Biochemist: The target is coenzyme F420-0:L-glutamate ligase/coenzyme F420-1:gamma-L-glutamate ligase from Actinomycetota, possibly just one domain: MTTSSLSGFALEPFPTVTEGDDLAGLITAALREQHIELQHGDILVVASKVVSIAEKRRVDLATVTPGPDALALSAATGKPAEITELILAESQTHFLATPSGPIIARHRLGYQLTSAGIDRDGPDGAWLLPTDPDASARHLRDAITAATGTIVAVVIADSDGRADRRGATVISIGAAGIAPLRVTEHTEPGGRTKEQEETFTDMVAAAAGLILGQRGRGVPVVVLRGIAYEASDDGVRSMLHHGIRP

The starting minibinder, our first template, is: HEQRFIFNNKEYNAKQLAEYLISLINEYAPDDKAAQKAARELQKTIDEGDEKKLSALVTRVVLQHFV

Predicted complex (target, then binder):
Amino acid sequence: MTTSSLSGFALEPFPTVTEGDDLAGLITAALREQHIELQHGDILVVASKVVSIAEKRRVDLATVTPGPDALALSAATGKPAEITELILAESQTHFLATPSGPIIARHRLGYQLTSAGIDRDGPDGAWLLPTDPDASARHLRDAITAATGTIVAVVIADSDGRADRRGATVISIGAAGIAPLRVTEHTEPGGRTKEQEETFTDMVAAAAGLILGQRGRGVPVVVLRGIAYEASDDGVRSMLHHGIRP
Amino acid sequence: HEQRFIFNNKEYNAKQLAEYLISLINEYAPDDKAAQKAARELQKTIDEGDEKKLSALVTRVVLQHFV
């Protein structure tokens, strides 16, 4: 299954998303207003930030009471104690940190992310990840298909750094209608068969990232077209590793 | 001047964390070939005494296999 070319475009302009908004409704209204017809097989890549906003995932830091572990982590890393409390509350396992460095934690849903995906909202707030990004992707896909009559895939994308590089990339945290892992087989000269695994929805998210822009300033919805993929509702969580657990 | 790590609410230097990771791999992942290779790399790097290399390796091993 091979893509030889692809195209992409932003849904621009896009309205400012506020807490409680019907995100699928905003997307379909933007499509109508801009006279954009989706095609079967289009992939809509949606920024995690606007999903979290629509799902009311903001925490007012003034309401956070750090526990002893959060206070200790705050003292050791220099991070605000309210933030370390949220990181611990959202994490499935512990973490790796260095003094004055990032805290890298495994989110309750299994993602390995800086600060468990928590994103500051000014001095007094923070955004948590969507509660279930694969479910959010399914909801968006179902609503968009119902409104447009078009079979589409949805990928929810989030920015995160990689340990071996400067800067940030874009990865998937939720997916619907598209297999998150692509497995291919090929025969080498001499008859040997090799199997290759691709984190395919991460590749899709990274491609859309070229248009989504940087955190807090990008266009939140991108349409990618012409990508060959397998349909699946397995979700991004189906491709996540389990770490070593004592 | 040594690099400090905080792993699961406890503080380590690179050697301490490397030795702890080796023990965890051997106890909880004895049949995991990738983890066992990582444990051998950790031990080899401990033996070489290159603290900078060990710090980088410890970070990679924690992120690939534990976090």

Where does it sit?

Structural biologist: Its first strand pairs with the target's strand around Phe95, its third helix ends near Ile104 and Gln112, and several residues meet the loop from Ile244 to Pro246. Residues numbered up to 67 here are the binder's; higher numbers are the target's. All structures and binding effects are model predictions, so experiments might disagree.

Biochemist: Loop residue Asn8 touches His94 and hydrogen-bonds to Phe95's backbone. Is Asn8→Thr predicted to improve on the template?

Structural biologist: No, they are roughly equal. Threonine keeps the backbone pairing and hydrogen-bonds to His94, apparently trading one polar contact for another.

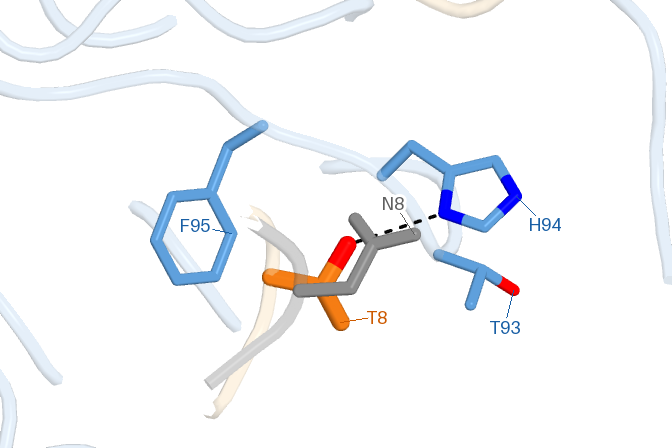
Asn8→Thr beside Thr93, His94 and Phe95, with the old side chain gray, the new one orange and target residues blue. Here and below, any dashes link polar atoms that lie close in one sampled model; only those that persist from model to model count as bonds in the text.

Biochemist: Asn9 touches Phe95, Tyr28 lies against Arg245 and Pro246, and His65 bonds backbone to backbone with Ile244. Do Asn9→Gln, Tyr28→Met and His65→Phe together help or hurt?

Structural biologist: Neither, by prediction. The old contacts persist, and Met28 and Phe65 add packing on Ile244 without evident benefit.

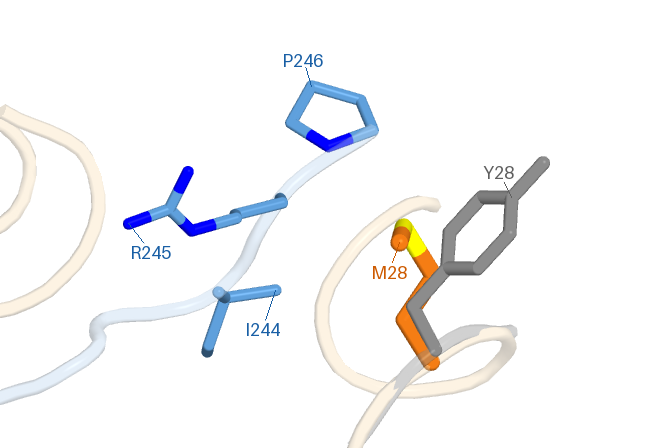
Tyr28→Met beside Ile244, Arg245 and Pro246.

Biochemist: Strand residue Phe7 grazes Phe95 and Leu96, Ala35 in the second helix grazes Ile244, and Val62 in the third rests on Leu96. What do Phe7→Ile, Ala35→Ile and Val62→Leu do to affinity?

Structural biologist: They sharply reduce predicted affinity. No reliable bound arrangement emerges, so the cause is unclear.

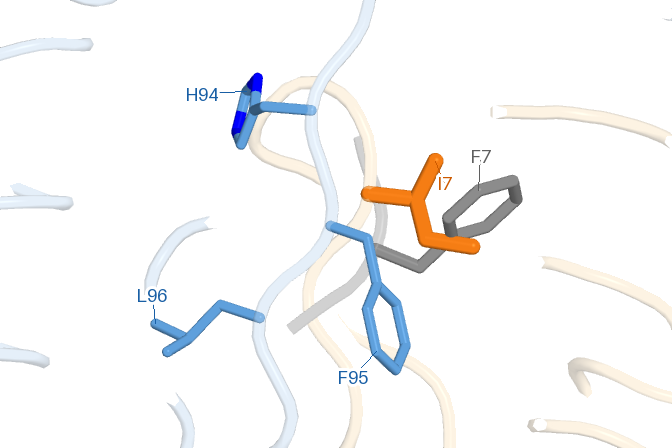
Phe7→Ile near His94, Phe95 and Leu96.

Biochemist: Terminal Val67 contacts Phe95, Ile104 and Ala105, and its backbone bonds to Arg106. Would Val67→Thr leave binding unaffected?

Structural biologist: No, predicted binding drops. Threonine loses Phe95, and contacts along the binder's strand shift. It has valine's shape with a hydroxyl replacing a methyl, so this spot probably prefers a nonpolar group.

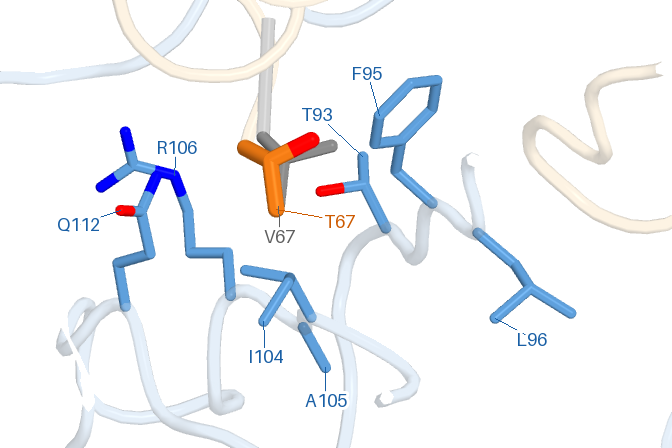
Val67→Thr with Phe95, Ile104, Ala105 and Arg106.

Biochemist: At those same Phe95 and Leu96 contacts, is Phe7→Trp with Val62→Ala and Val67→Ala an improvement?

Structural biologist: No, a large predicted step backward, with no dependable placement. The alanines may leave gaps, or tryptophan may crowd its neighbors.

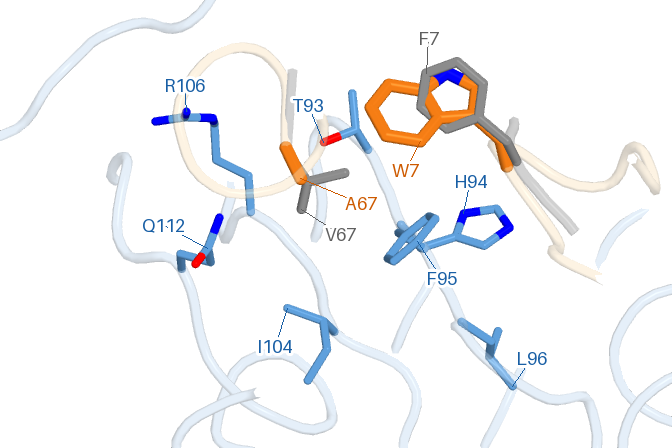
Val67→Ala and Phe7→Trp near Phe95, Leu96 and Ile104.

Biochemist: Strand residue Phe5 touches Leu96 and Thr98, Phe66 covers Ile244, and Val67 meets Ile104. Do Phe5→Leu, Phe66→Ser and Val67→Ile help or hurt?

Structural biologist: They hurt badly in the model, which finds no convincing complex. Losing two aromatic rings could remove important packing.

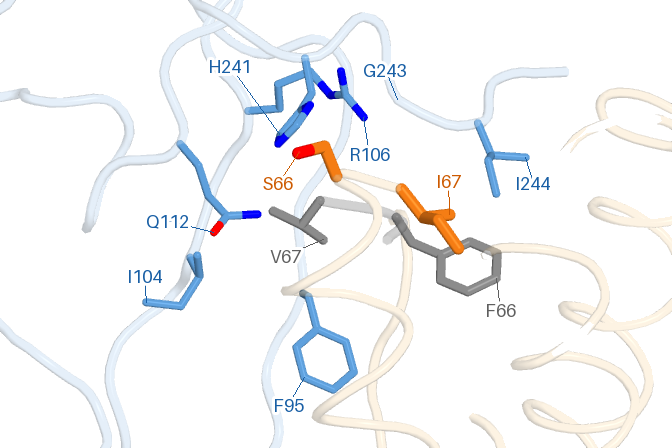
Val67→Ile and Phe66→Ser near Phe95, Ile104 and Ile244.

Biochemist: Arg40 has no stable target contact, Thr59 brushes Leu96, and Val62 rests on it. How do Arg40→Gln, Thr59→Ile and Val62→Thr affect affinity?

Structural biologist: They leave predicted affinity about the same. Ile59 and Thr62 both contact Leu96, so this face seems to tolerate a hydroxyl changing places.

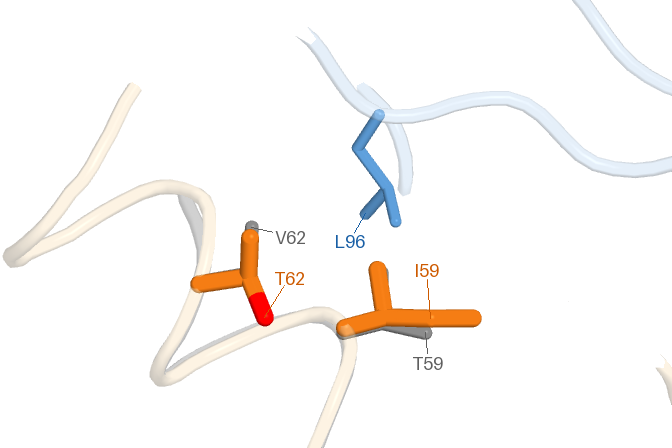
Thr59→Ile and Val62→Thr beside Leu96.

Biochemist: Leu63 lies against Leu96, Ile104 and Gln112, Val62 against Leu96, and Ala35 just reaches Ile244. Would Ala35→Pro, Val62→Thr and Leu63→Ile leave binding unchanged?

Structural biologist: No, predicted binding rises greatly, and this mutant becomes the template. Pro35 packs against Ile244, while Thr62, Ile63 and Phe5 move from Leu96 to Phe95. The binder seems to reseat around that ring. No single swap earns the credit, though Thr62 also appeared in the previous, neutral mutant.

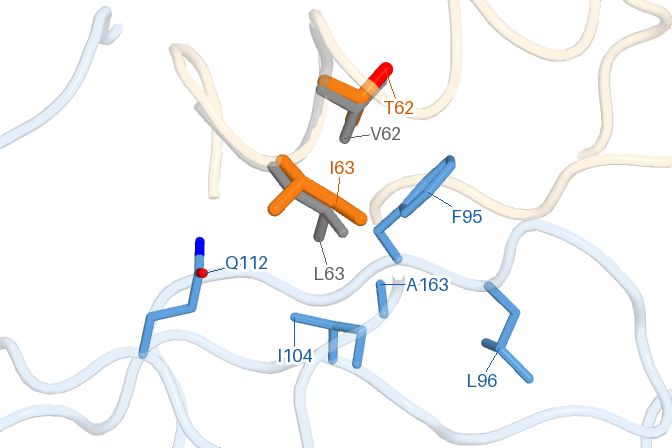
Leu63→Ile and Val62→Thr with Phe95, Leu96, Ile104 and Gln112.

Biochemist: Tyr20 makes no lasting target contact, Ile63 sits on Phe95, and Phe66 on Ile244. Do Tyr20→Ile, Ile63→Phe and Phe66→Leu improve on the template?

Structural biologist: No, the prediction is much worse. Phe63 reaches Ile104 and Ala163, and Leu66 keeps Ile244, but Asn9 loses hydrogen bonds to Asp69 and His94. The bulkier ring may displace the binder, or Tyr20 may support its fold.

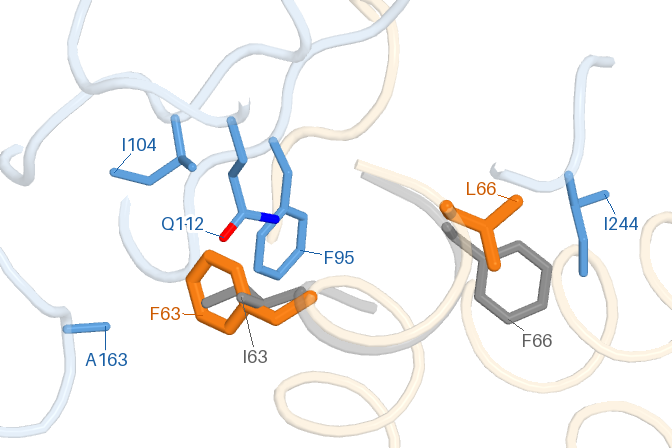
Ile63→Phe and Phe66→Leu with Phe95, Ile104, Ala163 and Ile244.

Biochemist: Arg4 skims Ala97, Phe66 covers Ile244, and Val67 meets Phe95 and Ile104. Do Arg4→Val, Phe66→Leu and Val67→Asp help or hurt?

Structural biologist: They hurt predicted binding severely, leaving no trustworthy pose. Aspartate would put a charge against nonpolar side chains, a plausible cost even with Arg106 nearby.

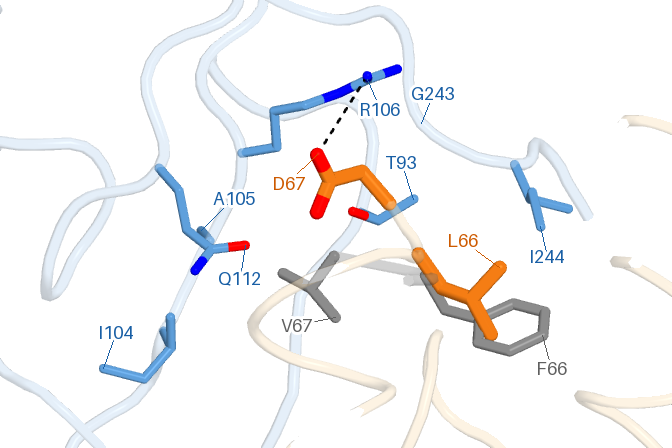
Val67→Asp and Phe66→Leu near Ile104, Arg106 and Ile244.

Biochemist: Helix residues Asn26 and Arg60 lack steady target contacts, while His65 has its backbone bond to Ile244. What do Asn26→Glu, Arg60→Lys and His65→Tyr do to affinity?

Structural biologist: They raise predicted affinity, giving a new template. Tyr65 keeps that bond and packs against Ile244, although Asn9 lets go of Asp69. The ring may contribute, but Phe65 made similar contacts in a neutral mutant, and the other swaps could matter.

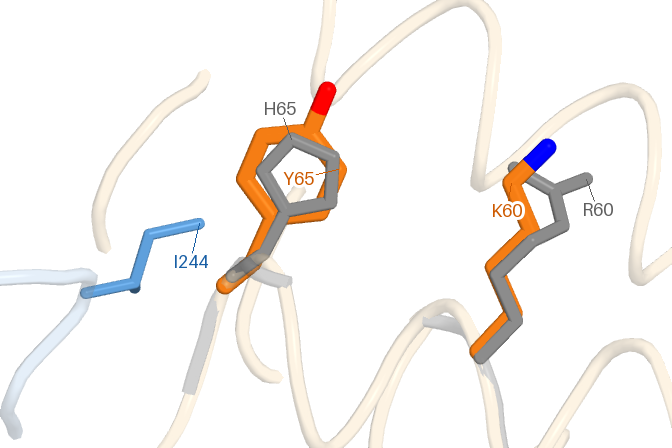
His65→Tyr and Arg60→Lys, with Ile244.

Biochemist: Ile63 and Val67 both touch Phe95, and Phe66 touches Ile244. Would Ile63→Leu, Phe66→Val and Val67→Tyr leave binding unaffected?

Structural biologist: No, predicted binding falls steeply, and the placement is uncertain. Tyrosine may be too large for valine's spot, and valine too small to replace Phe66.

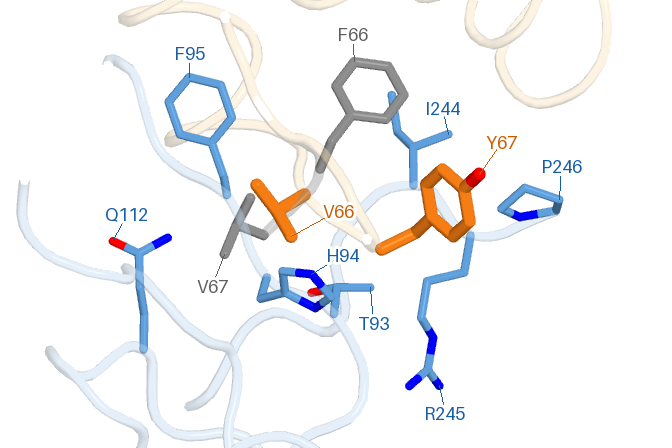
Val67→Tyr and Phe66→Val overlaid on the template's pose, near Phe95, Gln112 and Ile244.

Biochemist: Lys33, in the second helix, has no consistent target contact. Is Lys33→Glu an improvement?

Structural biologist: Yes, a predicted improvement, and it becomes the template. Glu33 has no steady contact either, yet Gln3 and Arg4 now hydrogen-bond to Thr98. Reversing the charge might act at a distance or stabilize the helix's start; local contacts don't explain it.

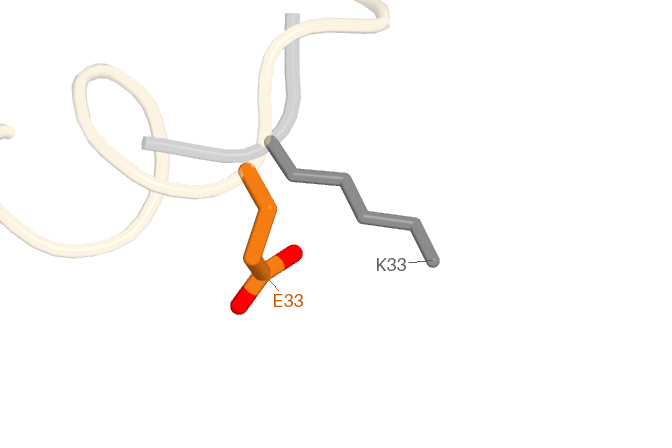
Lys33→Glu, with no target residue close enough to draw.

Biochemist: Phe5 now lies on Phe95 and Ala97, Tyr28 on Arg245 and Pro246, and Tyr65 on Ile244. Do Phe5→Leu, Tyr28→Ala and Tyr65→Phe help or hurt?

Structural biologist: They hurt greatly in the prediction. Phe65 keeps its contacts, but Leu5 and Ala28 only graze the target, and Gln3 and Arg4 lose their bonds to Thr98. The smaller side chains probably cannot replace the rings' packing.

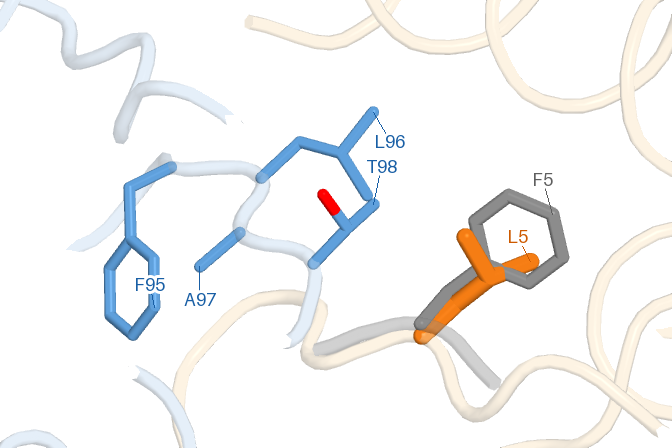
Phe5→Leu beside Phe95, Leu96, Ala97 and Thr98.

Biochemist: Gln3 bonds to Thr98's backbone, Phe5 covers Phe95, and Ile6 pairs with Leu96 and touches Thr98. What do Gln3→Val, Phe5→Tyr and Ile6→Trp do to affinity?

Structural biologist: They lower predicted affinity a lot. Valine's side chain cannot hydrogen-bond, Tyr5 keeps the old contacts, and Trp6 reaches Ala72 and Ala76. Phe7 loses Phe95 and Asn9 its bonds to His94, suggesting a disturbed strand.

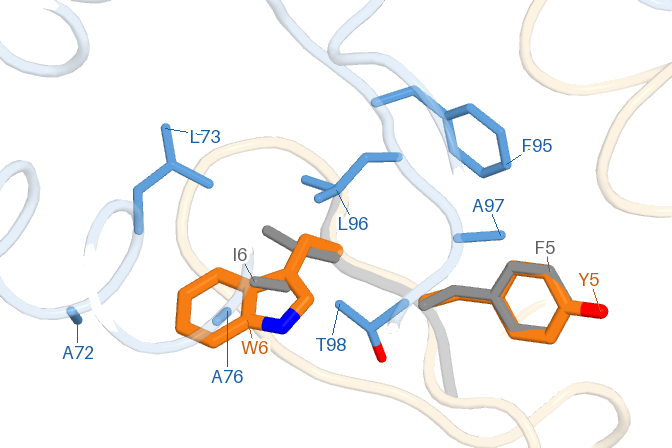
Ile6→Trp and Phe5→Tyr with Ala72, Ala76, Phe95 and Leu96.

Biochemist: Ile6 pairs with Leu96, Tyr28 meets Arg245 and Pro246, and Val67 now touches His94, Ile104 and Ala105. Would Ile6→Leu, Tyr28→Phe and Val67→Leu leave binding unchanged?

Structural biologist: No, modelled binding drops sharply. Phe28 keeps its contacts and Leu67 gains some, but Leu6 touches Leu73 instead and loses the backbone pairing. The Thr98 bonds go too. Isoleucine's branching near the backbone may suit this strand better.

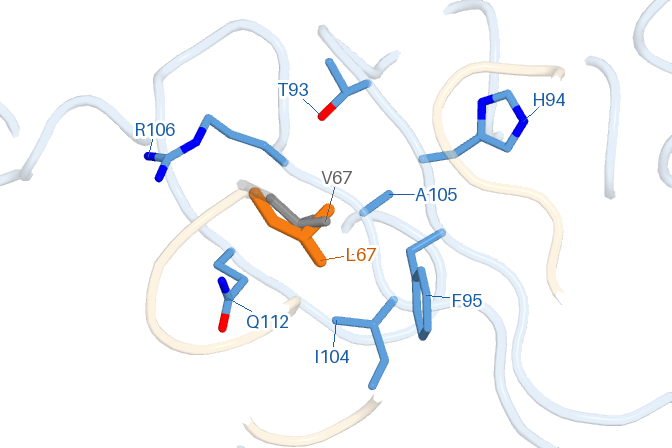
Val67→Leu with His94, Phe95, Ile104 and Gln112.

Biochemist: Asn8 now bonds to His94's backbone, loop residue Ala29 touches Ile244, and Ile63 meets Phe95 and Ile104. Do Asn8→Val, Ala29→Leu and Ile63→Phe improve matters?

Structural biologist: No, they are a major predicted setback, with no credible docking. Valine removes a polar side chain, and the larger residues may crowd the interface.

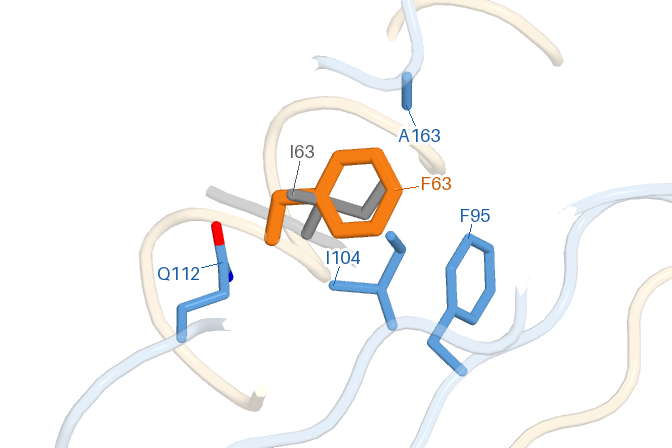
Ile63→Phe near Phe95, Ile104, Gln112 and Ala163.

Biochemist: Phe7 and Thr62 contact Phe95, and Tyr65 contacts Ile244. Do Phe7→Tyr, Thr62→Val and Tyr65→Phe help or hurt?

Structural biologist: They hurt predicted binding heavily. Each keeps its contacts, yet Gln3 and Arg4 again lose their bonds to Thr98. Each swap adds or removes a hydroxyl, but the contacts don't reveal which matters.

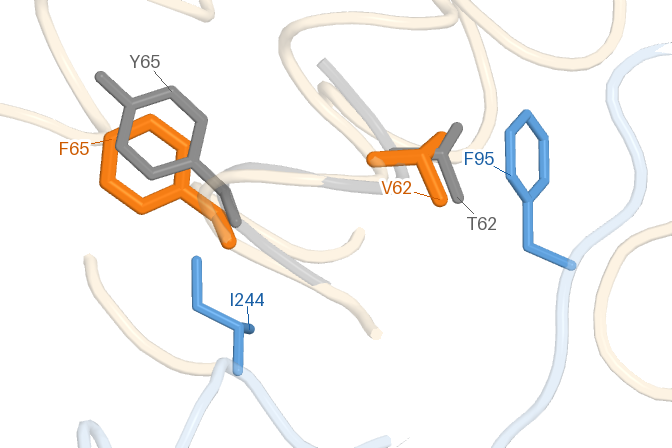
Tyr65→Phe and Thr62→Val with Phe95 and Ile244.

Biochemist: Which design comes out best?

Structural biologist: The one carrying Asn26→Glu, Lys33→Glu, Ala35→Pro, Arg60→Lys, Val62→Thr, Leu63→Ile and His65→Tyr. It is predicted to bind far better than the start, with a confidently modelled interface: HEQRFIFNNKEYNAKQLAEYLISLIEEYAPDDEAPQKAARELQKTIDEGDEKKLSALVTKVTIQYFV

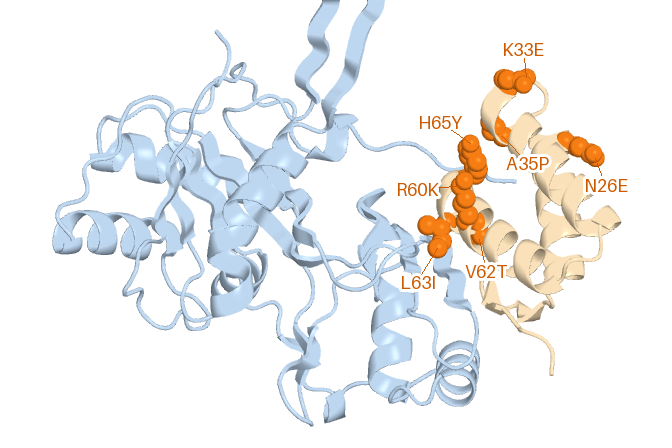
The final complex, target pale blue and binder pale orange, with side chains that differ from the start as orange spheres.

Biochemist: So what does this target want from a binder?

Structural biologist: The predictions favor a paired strand flanked by fitted, mostly nonpolar packing. The backbones of Arg4, Ile6 and Asn8 pair with the target's Thr98, Leu96 and His94, with polar Gln3, Asn8 and Asn9 adding hydrogen bonds. The target's Phe95 is surrounded by aromatic Phe5 and Phe7 and compact, branched Thr59, Thr62 and Ile63. Small, nonpolar Val67 sits against Ile104 and Ala105.

The target's Ile244 takes small Ala29 and Pro35 plus aromatic Tyr65 and Phe66, while Leu24 and Tyr28 cover Pro246. Away from the interface, glutamate is favored over lysine at 33.

The predictions argue against a polar residue at 67, extra bulk at 6 or 63, and replacing the phenylalanines at 5, 7 and 66. Apart from Val67→Thr, those warnings come from combined swaps, so individual blame remains uncertain.